User: An aspartate lies among hydrophobic residues on the surface of MPN domain-containing protein, and a 64-residue minibinder is modelled with its tryptophan against it.

The target is: MPRSLTVIDAHSRLASSDEHDNRIIQQAISLLEHRLFAQGPLLQSPQDAQDYLRLTLMPEPNEVFVACFLSSRHQVIACETLFRGTIDSATIHPRVVIQRGLERNCSALIIAHNHPSGDTEPSSADKVLTQRLKSALEYVDIRLLDHFIIGRGRPFSFAEAGLL

The starting design is: MTLEEIYLKILAELDEDAEKELAEVDKKYGGLDAMLERWKVAAKYDKKKYEVEMEYLYLAKLQQ

Here is the predicted structure of the unmutated complex.
Amino acid sequence: MPRSLTVIDAHSRLASSDEHDNRIIQQAISLLEHRLFAQGPLLQSPQDAQDYLRLTLMPEPNEVFVACFLSSRHQVIACETLFRGTIDSATIHPRVVIQRGLERNCSALIIAHNHPSGDTEPSSADKVLTQRLKSALEYVDIRLLDHFIIGRGRPFSFAEAGLL
Amino acid sequence: MTLEEIYLKILAELDEDAEKELAEVDKKYGGLDAMLERWKVAAKYDKKKYEVEMEYLYLAKLQQ
């Protein structure tokens, strides 16, 4: 009887729909990577950095902390996931961020993490962590440009909020 | 003017204002300081443009 064919057809369309959506997301990531890593003054557009971080961090079921290292010419050197799991000053160690920044020879840094709840407002822990990282990075002449919190809707930006 | 034409005009005015502020930053700052200050200006105008886009999408939906 065609009951098994009907189930297979529905399952195939559902899988195809998810696969199609994932391909659109991957195409968007690729376009933004070209903009972010192209030689030149790419990071005069924080929106592109936000869009990239939003697309890569929104699907994460757990908190993820990412750092984008920038050259003195405002070019993105690399974006790296530095930590997965609860984000706070006990799990994010400034010495690790500094070590990676020095290894990349970066002059500036953008950090981001997601709130799986969807809430984009910074917690007290987020604010303490951000200030600690900013202060620690300044000792080694690395400037913290922004901290994005990724959730539902427009990310929260510490720079927009005047918290940097 | 259509709703879309108004929207595009507002975006163009915001871009013009952003360019003026970026030029003032470049006059006042150099090096990493200019990088930081340019980022703050860009973040401000990105937020303004997002708010205008959200209002446009809301009003456009009402016209359906």

How do they fit together?

Reply: All structures and outcomes here are computed, with each effect judged from a predicted interface rather than measured. The aspartate is target Asp146. Binder Trp39 hydrogen-bonds to it while resting against target Leu43, Pro46, Ile110, Leu145 and Phe148.

The other contacts also come from the binder's second helix. Leu32 meets target Ser107 and Arg143, Met35 and Leu36 share target Leu145, and Ala42 touches target Pro46. Farther along, Asp46 hydrogen-bonds to the backbone of target Gln47, and Tyr50 lies against target Arg154.

User: What does the binder mutation p.Lys47Leu do?

Reply: It gives a poorer predicted binder than the start. Lys47, on the second helix, only grazes target Arg154 and Glu160. Leucine removes a positive charge near that glutamate, but the candidate has no reliable placement to show whether this matters.

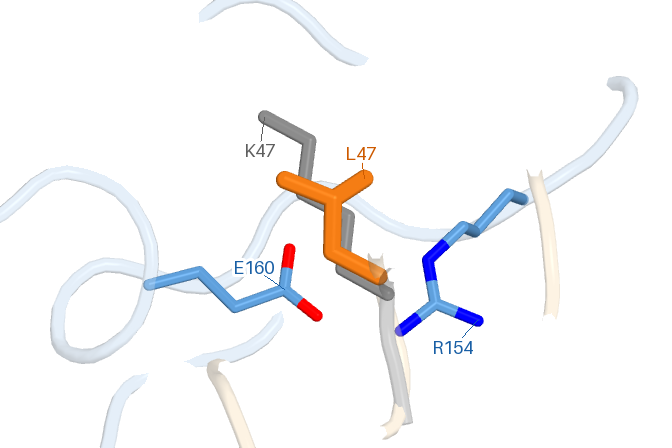
Here p.Lys47Leu is overlaid on the earlier pose, with the old side chain gray, the new one orange, and target Arg154 and Glu160 blue. Only one of the repeated predictions is pictured each time, with dashes for its possible hydrogen bonds; a bond that most other predictions lack is treated as absent in the text.

User: And p.Glu19Gln + p.Leu32Lys + p.Lys47Leu?

Reply: This candidate is expected to be a weaker binder than the start. Glu19, on the binder's first helix, has no consistent target contact, while Lys32 puts a charge where leucine meets target Ser107 and Arg143. The new pose is uncertain, and no single mutation can be blamed.

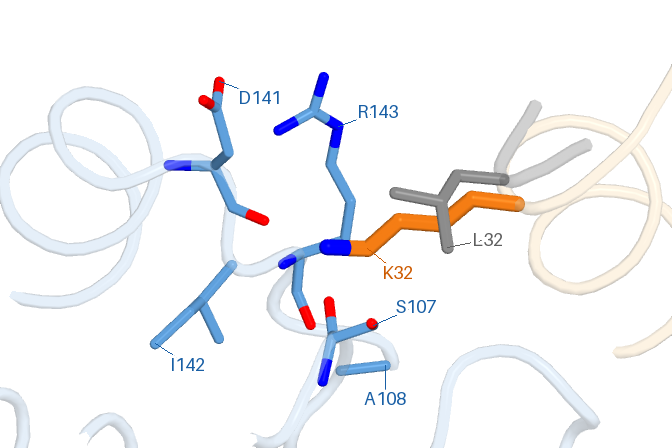
The overlay shows p.Leu32Lys near target Ser107, Asp141 and Arg143.

User: What about just p.Leu32Lys + p.Lys47Leu?

Reply: It too is a poorer predicted binder than the start. Keeping binder Glu19 does not restore a clear pose, so the two second-helix mutations are enough for a setback.

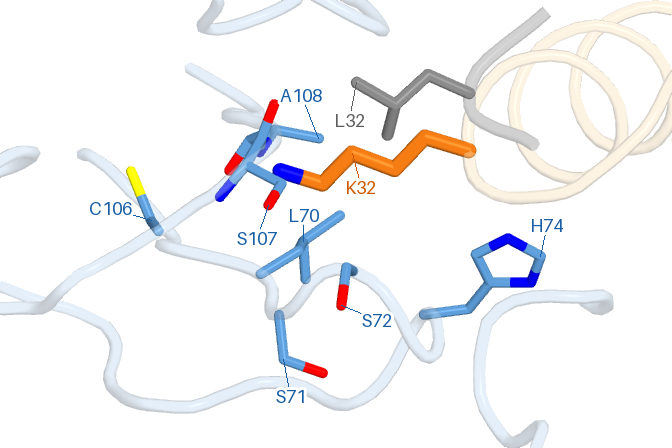
An overlay places p.Leu32Lys with target Leu70, His74, Ser107 and Ala108.

User: How does p.Ala18Glu fare?

Reply: A weaker binder is expected. Ala18, on the first helix, has no steady partner on the target, and the larger, charged glutamate leaves the placement unresolved. Contacts do not explain this result.

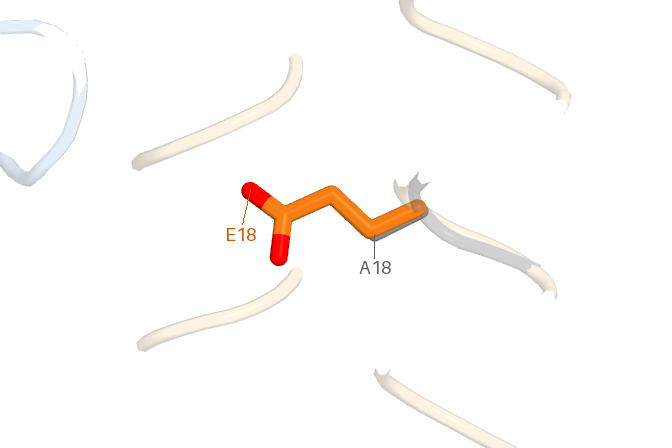
The overlay shows p.Ala18Glu, with no target residue close enough to draw.

User: What happens with p.Tyr50Glu?

Reply: The candidate is a poorer predicted binder. The ring of Tyr50 is lost from beside target Arg154, and although glutamate could in principle pair with arginine, no dependable pose emerges. This spot may suit a ring better than an opposite charge.

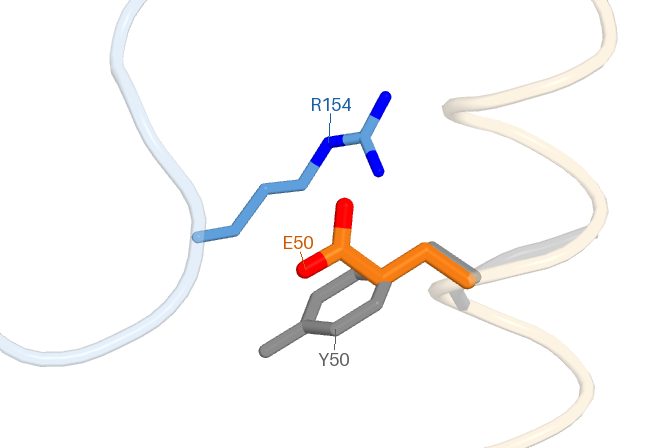
Here p.Tyr50Glu is superimposed beside target Arg154.

User: And p.Leu36Met?

Reply: It is expected to be a weaker binder, so the start remains the best design so far. Binder Leu36 rests on target Leu145. Methionine is also hydrophobic but unbranched and more flexible, so it may fit less snugly, though its contacts are uncertain.

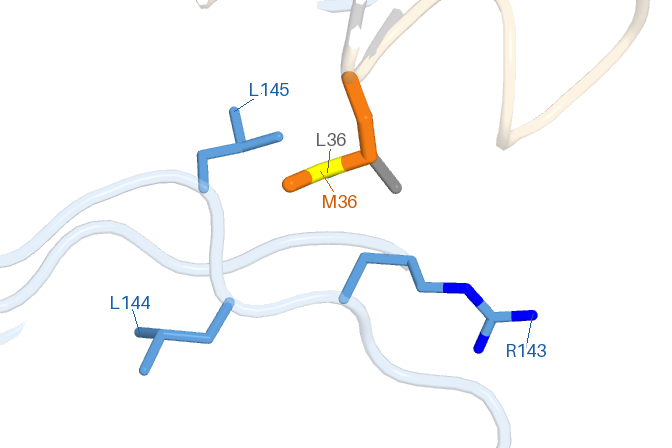
The overlay shows p.Leu36Met by target Arg143, Leu144 and Leu145.

User: What comes of p.Leu32Lys + p.Asp46Asn?

Reply: This is a far better predicted binder, and it becomes the best design so far. Lys32 keeps leucine's contacts with target Ser107 and Arg143, and adds a salt bridge to target Asp141 and a hydrogen bond to its backbone. Lysine suits such a spot, having a hydrocarbon stem and a charged tip. Neutral Asn46 both hydrogen-bonds to and rests against target Gln47, where aspartate only bonds to the backbone.

Neither mutation is tested alone. Lys32 also appears in two poorer candidates, both with Leu47 and Asp46, so the accompanying residues evidently matter.

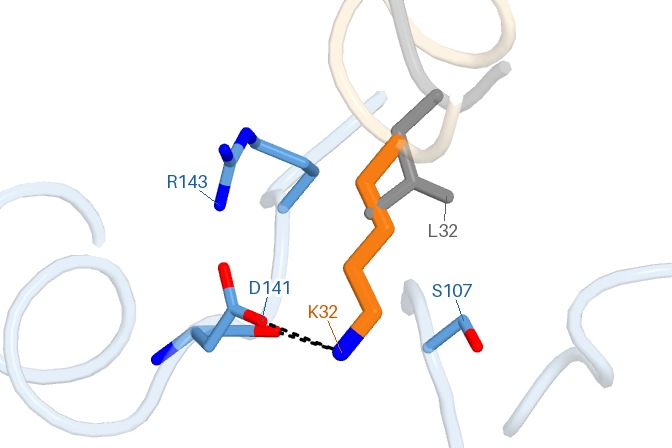
The close-up shows p.Leu32Lys with target Ser107, Asp141 and Arg143.

User: From there, what does p.Glu37Gln + p.Ala43Ser + p.Tyr50His do?

Reply: The result is expected to be a stronger binder, and all three second-helix mutations carry forward. His50 keeps a ring against target Arg154 and gains a hydrogen bond to it. Ser43 brushes target Pro46 and Asp146 as well as alanine's light contacts, Ala159 and Glu160. Position 37 loses a charge but has no regular contact either way. The credit cannot be divided among them.

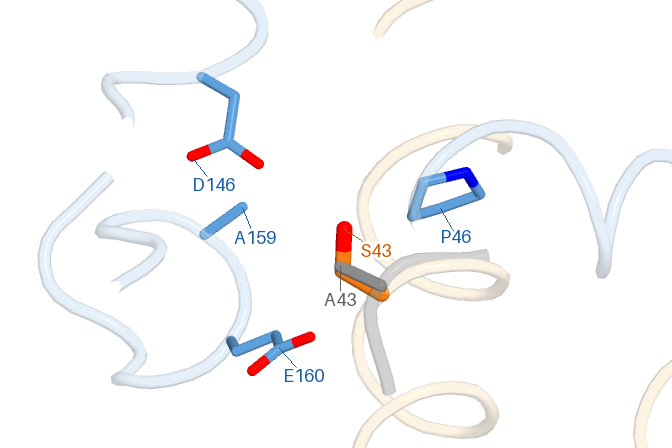
Target Pro46, Asp146, Ala159 and Glu160 are drawn around p.Ala43Ser.

User: What about p.Lys47Leu on this background?

Reply: Here it makes a better predicted binder, which becomes the best design so far. Binder Lys47 now lies against target Glu160, and leucine does the same, so the contacts do not explain the gain. The same mutation hurts the starting design, which suggests that its value depends on the intervening changes, perhaps those nearby at 43, 46 and 50.

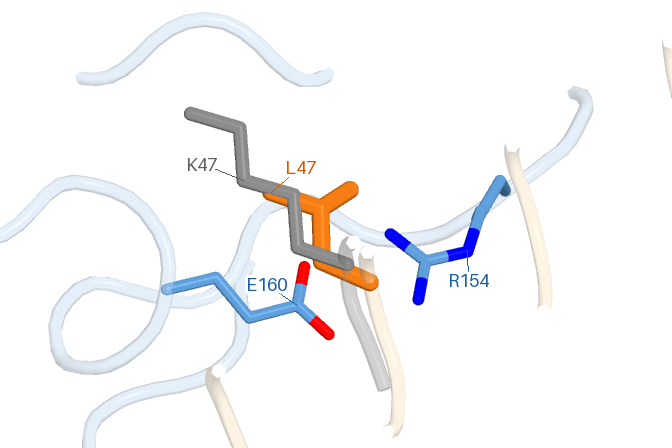
The close-up shows p.Lys47Leu with target Arg154 and Glu160.

User: How does p.Arg38Phe + p.His50Trp compare?

Reply: It is a much poorer predicted binder. In the best design so far, Arg38 skims target His74 and His50 leans on target Arg154. With the two bulky aromatics there is no trustworthy pose. Tryptophan may be too large, or the lost arginine may matter.

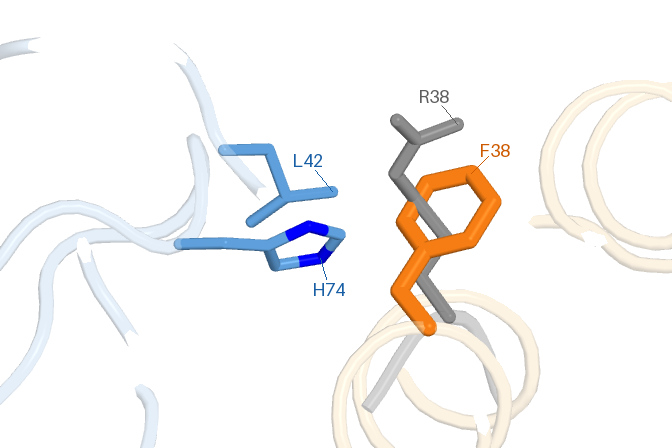
Target Leu42 and His74 are drawn beside p.Arg38Phe.

User: And p.Glu19Gln + p.Ser43Ala?

Reply: That pair is expected to give a weaker binder. Position 19 loses its faint contact with target Leu43, while Ala43, lacking serine's hydroxyl, touches target Glu160 as well as Ala159. Elsewhere, binder Leu22 leaves target Leu43, Trp39 trades target Ser45 for Leu43, and Met35 gains target Leu70. The interface seems to shift, with neither mutation clearly responsible.

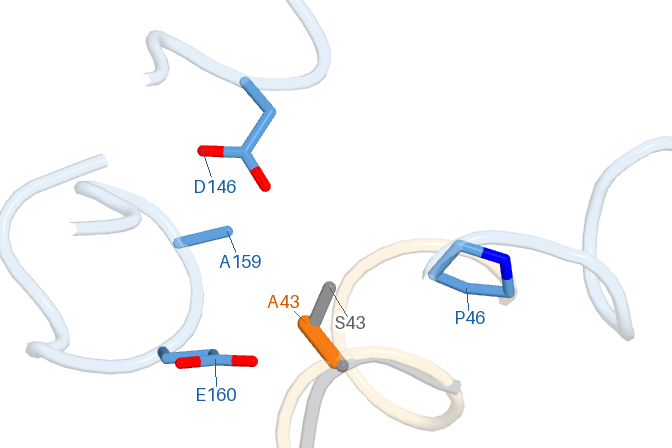
The close-up shows p.Ser43Ala among target Pro46, Asp146, Ala159 and Glu160.

User: What does p.Ser43Arg do?

Reply: A much weaker binder is expected. Ser43 sits against target Ala159, and with arginine the binder cannot be placed reliably. Acidic target residues are nearby, but there is probably room only for something small, as both serine and alanine allow a defined pose.

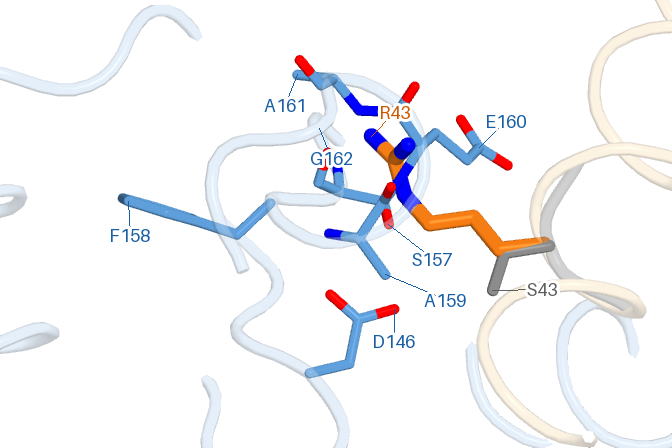
Here p.Ser43Arg is overlaid near target Asp146, Ala159 and Glu160.

User: What about p.Trp39Leu + p.Asn46His?

Reply: This candidate is a far poorer predicted binder. Leucine can neither match the broad surface of Trp39 nor donate its hydrogen bond to target Asp146. Histidine replaces an amide that now bonds to target Gln47 and Glu160. Either change could account for the loss of a clear pose.

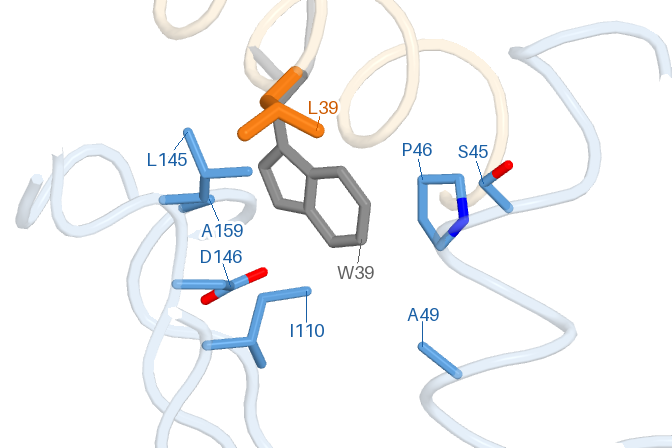
The overlay shows p.Trp39Leu among target Pro46, Ile110, Leu145 and Asp146.

User: And p.Asp15Leu + p.Glu19Phe?

Reply: It is expected to be a far weaker binder. On the first helix, Asp15 has no stable target contact and Glu19 hardly reaches target Leu43, so lost contacts explain little. Swapping two charges for hydrophobic groups might disturb the binder itself, whose placement becomes uncertain.

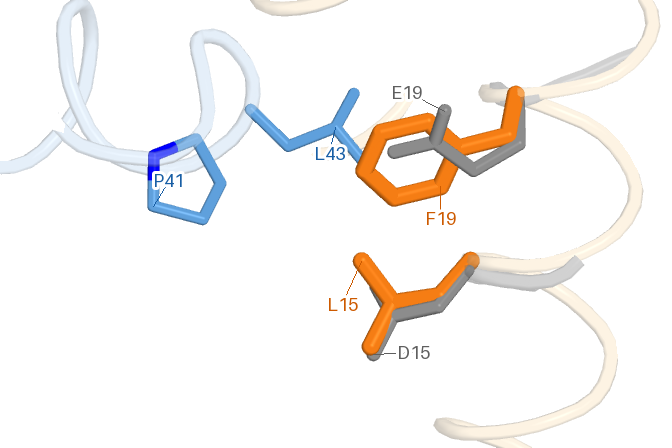
Here p.Asp15Leu + p.Glu19Phe is superimposed near target Pro41 and Leu43.

User: How does p.Lys32Gly + p.Ala42Ser + p.Leu47Ile turn out?

Reply: It yields a much poorer predicted binder, with no settled pose. Glycine cannot make the salt bridge to target Asp141 and tends to loosen helices. Serine adds polarity where alanine meets target Pro46, and isoleucine changes the branching beside target Glu160. The lysine is a plausible cause, but it is not isolated.

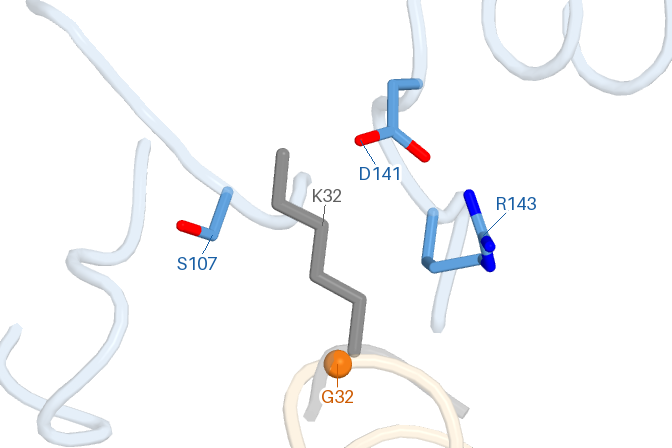
The overlay shows p.Lys32Gly with target Ser107, Asp141 and Arg143.

User: What of p.Leu36Lys + p.Ala42Gly + p.Leu47Asp?

Reply: A far weaker binder is expected. Lysine brings charge to the hydrophobic contact with target Leu145, glycine removes the methyl against target Pro46, and aspartate could repel target Glu160. Any of these might contribute, and no reliable pose distinguishes them.

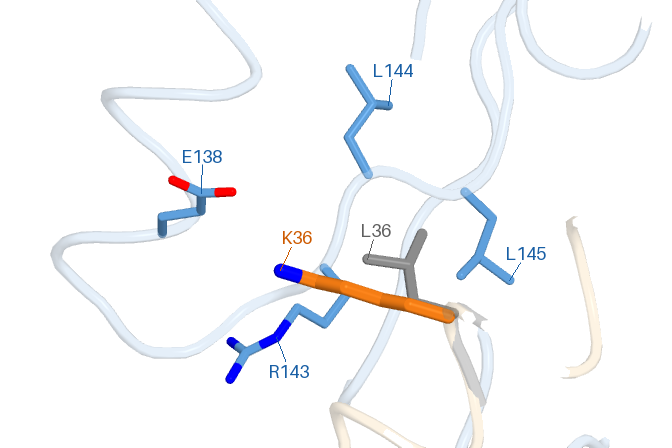
Here p.Leu36Lys is overlaid by target Glu138, Arg143 and Leu145.

User: And p.Glu19Trp + p.Trp39Tyr + p.Leu47Lys?

Reply: This is a far poorer predicted binder, modelled in a different pose. Tyr39 leaves the tryptophan's site for target Ile98 and Gln99, hydrogen-bonding to the latter. Trp19 lies on target Glu138 and Tyr139 instead of near Leu43, and position 47 loses target Glu160. Removing Trp39 may release the original site, though the mutations are not separated.

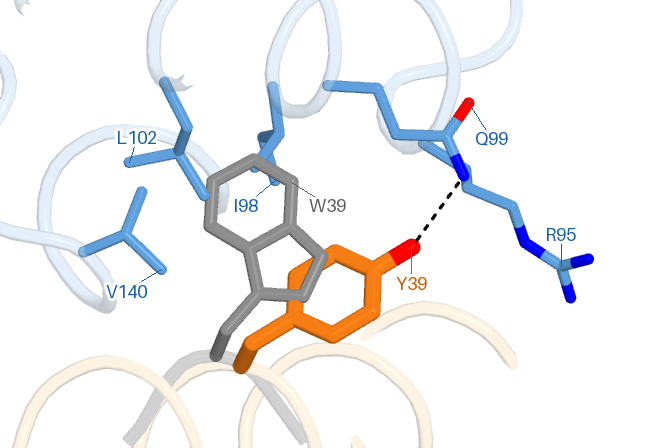
With the old binder laid onto the new pose, p.Trp39Tyr appears near target Ile98 and Gln99.

User: What does p.Asp33Tyr do?

Reply: It is expected to make a much weaker binder. Asp33, on the second helix, forms a salt bridge with target Arg143 that neutral, bulky tyrosine cannot reproduce, and the pose becomes uncertain. As this mutation comes alone, it suggests that the charge pair matters, although added size may also contribute.

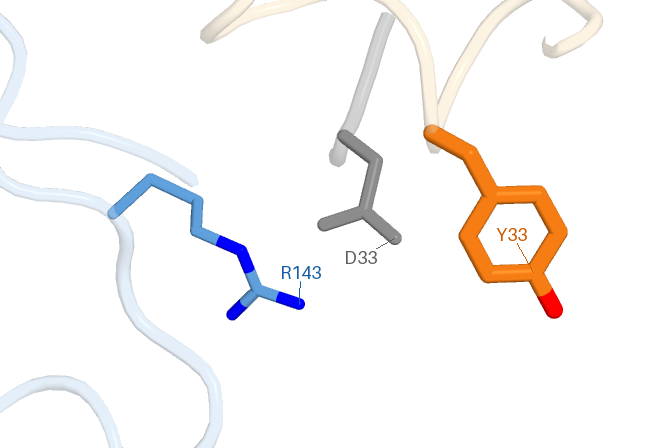
The overlay shows p.Asp33Tyr beside target Arg143.

User: Which design is best overall?

Reply: The one carrying p.Leu32Lys + p.Glu37Gln + p.Ala43Ser + p.Asp46Asn + p.Lys47Leu + p.Tyr50His. It is a far better predicted binder than the start, with a confidently modelled interface.

Its sequence is: MTLEEIYLKILAELDEDAEKELAEVDKKYGGKDAMLQRWKVASKYNLKKHEVEMEYLYLAKLQQ

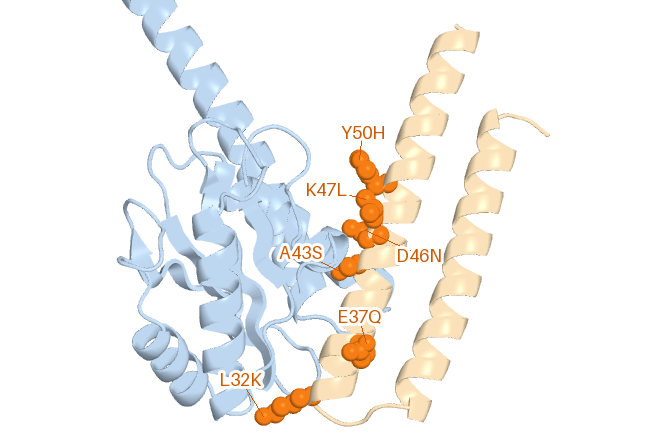
The whole complex shows the target in pale blue and the binder in pale orange, with side chains that differ from the start as orange spheres.

User: So what does this target want from a binder?

Reply: The predictions favor a helix with a hydrophobic middle and polar contacts on either side. At its center, Trp39 covers target Pro46, Ile110, Leu145 and Phe148 and bonds to Asp146, supported by binder Met35, Leu36 and Ala42. At one end, they favor complementary charges, with Lys32 facing target Asp141 and Asp33 facing target Arg143. At the other, they favor a small serine at 43, an amide at 46 for target Gln47 and Glu160, and a modest ring at 50 for target Arg154. Leucine at 47 helps only in the candidate that already has the other retained mutations.

They disfavor methionine at 36, arginine at 43, glutamate at 50 and tyrosine at 33. Combinations that replace Trp39 or make the first helix's Asp15 and Glu19 hydrophobic also fare badly, so even positions with little target contact need care.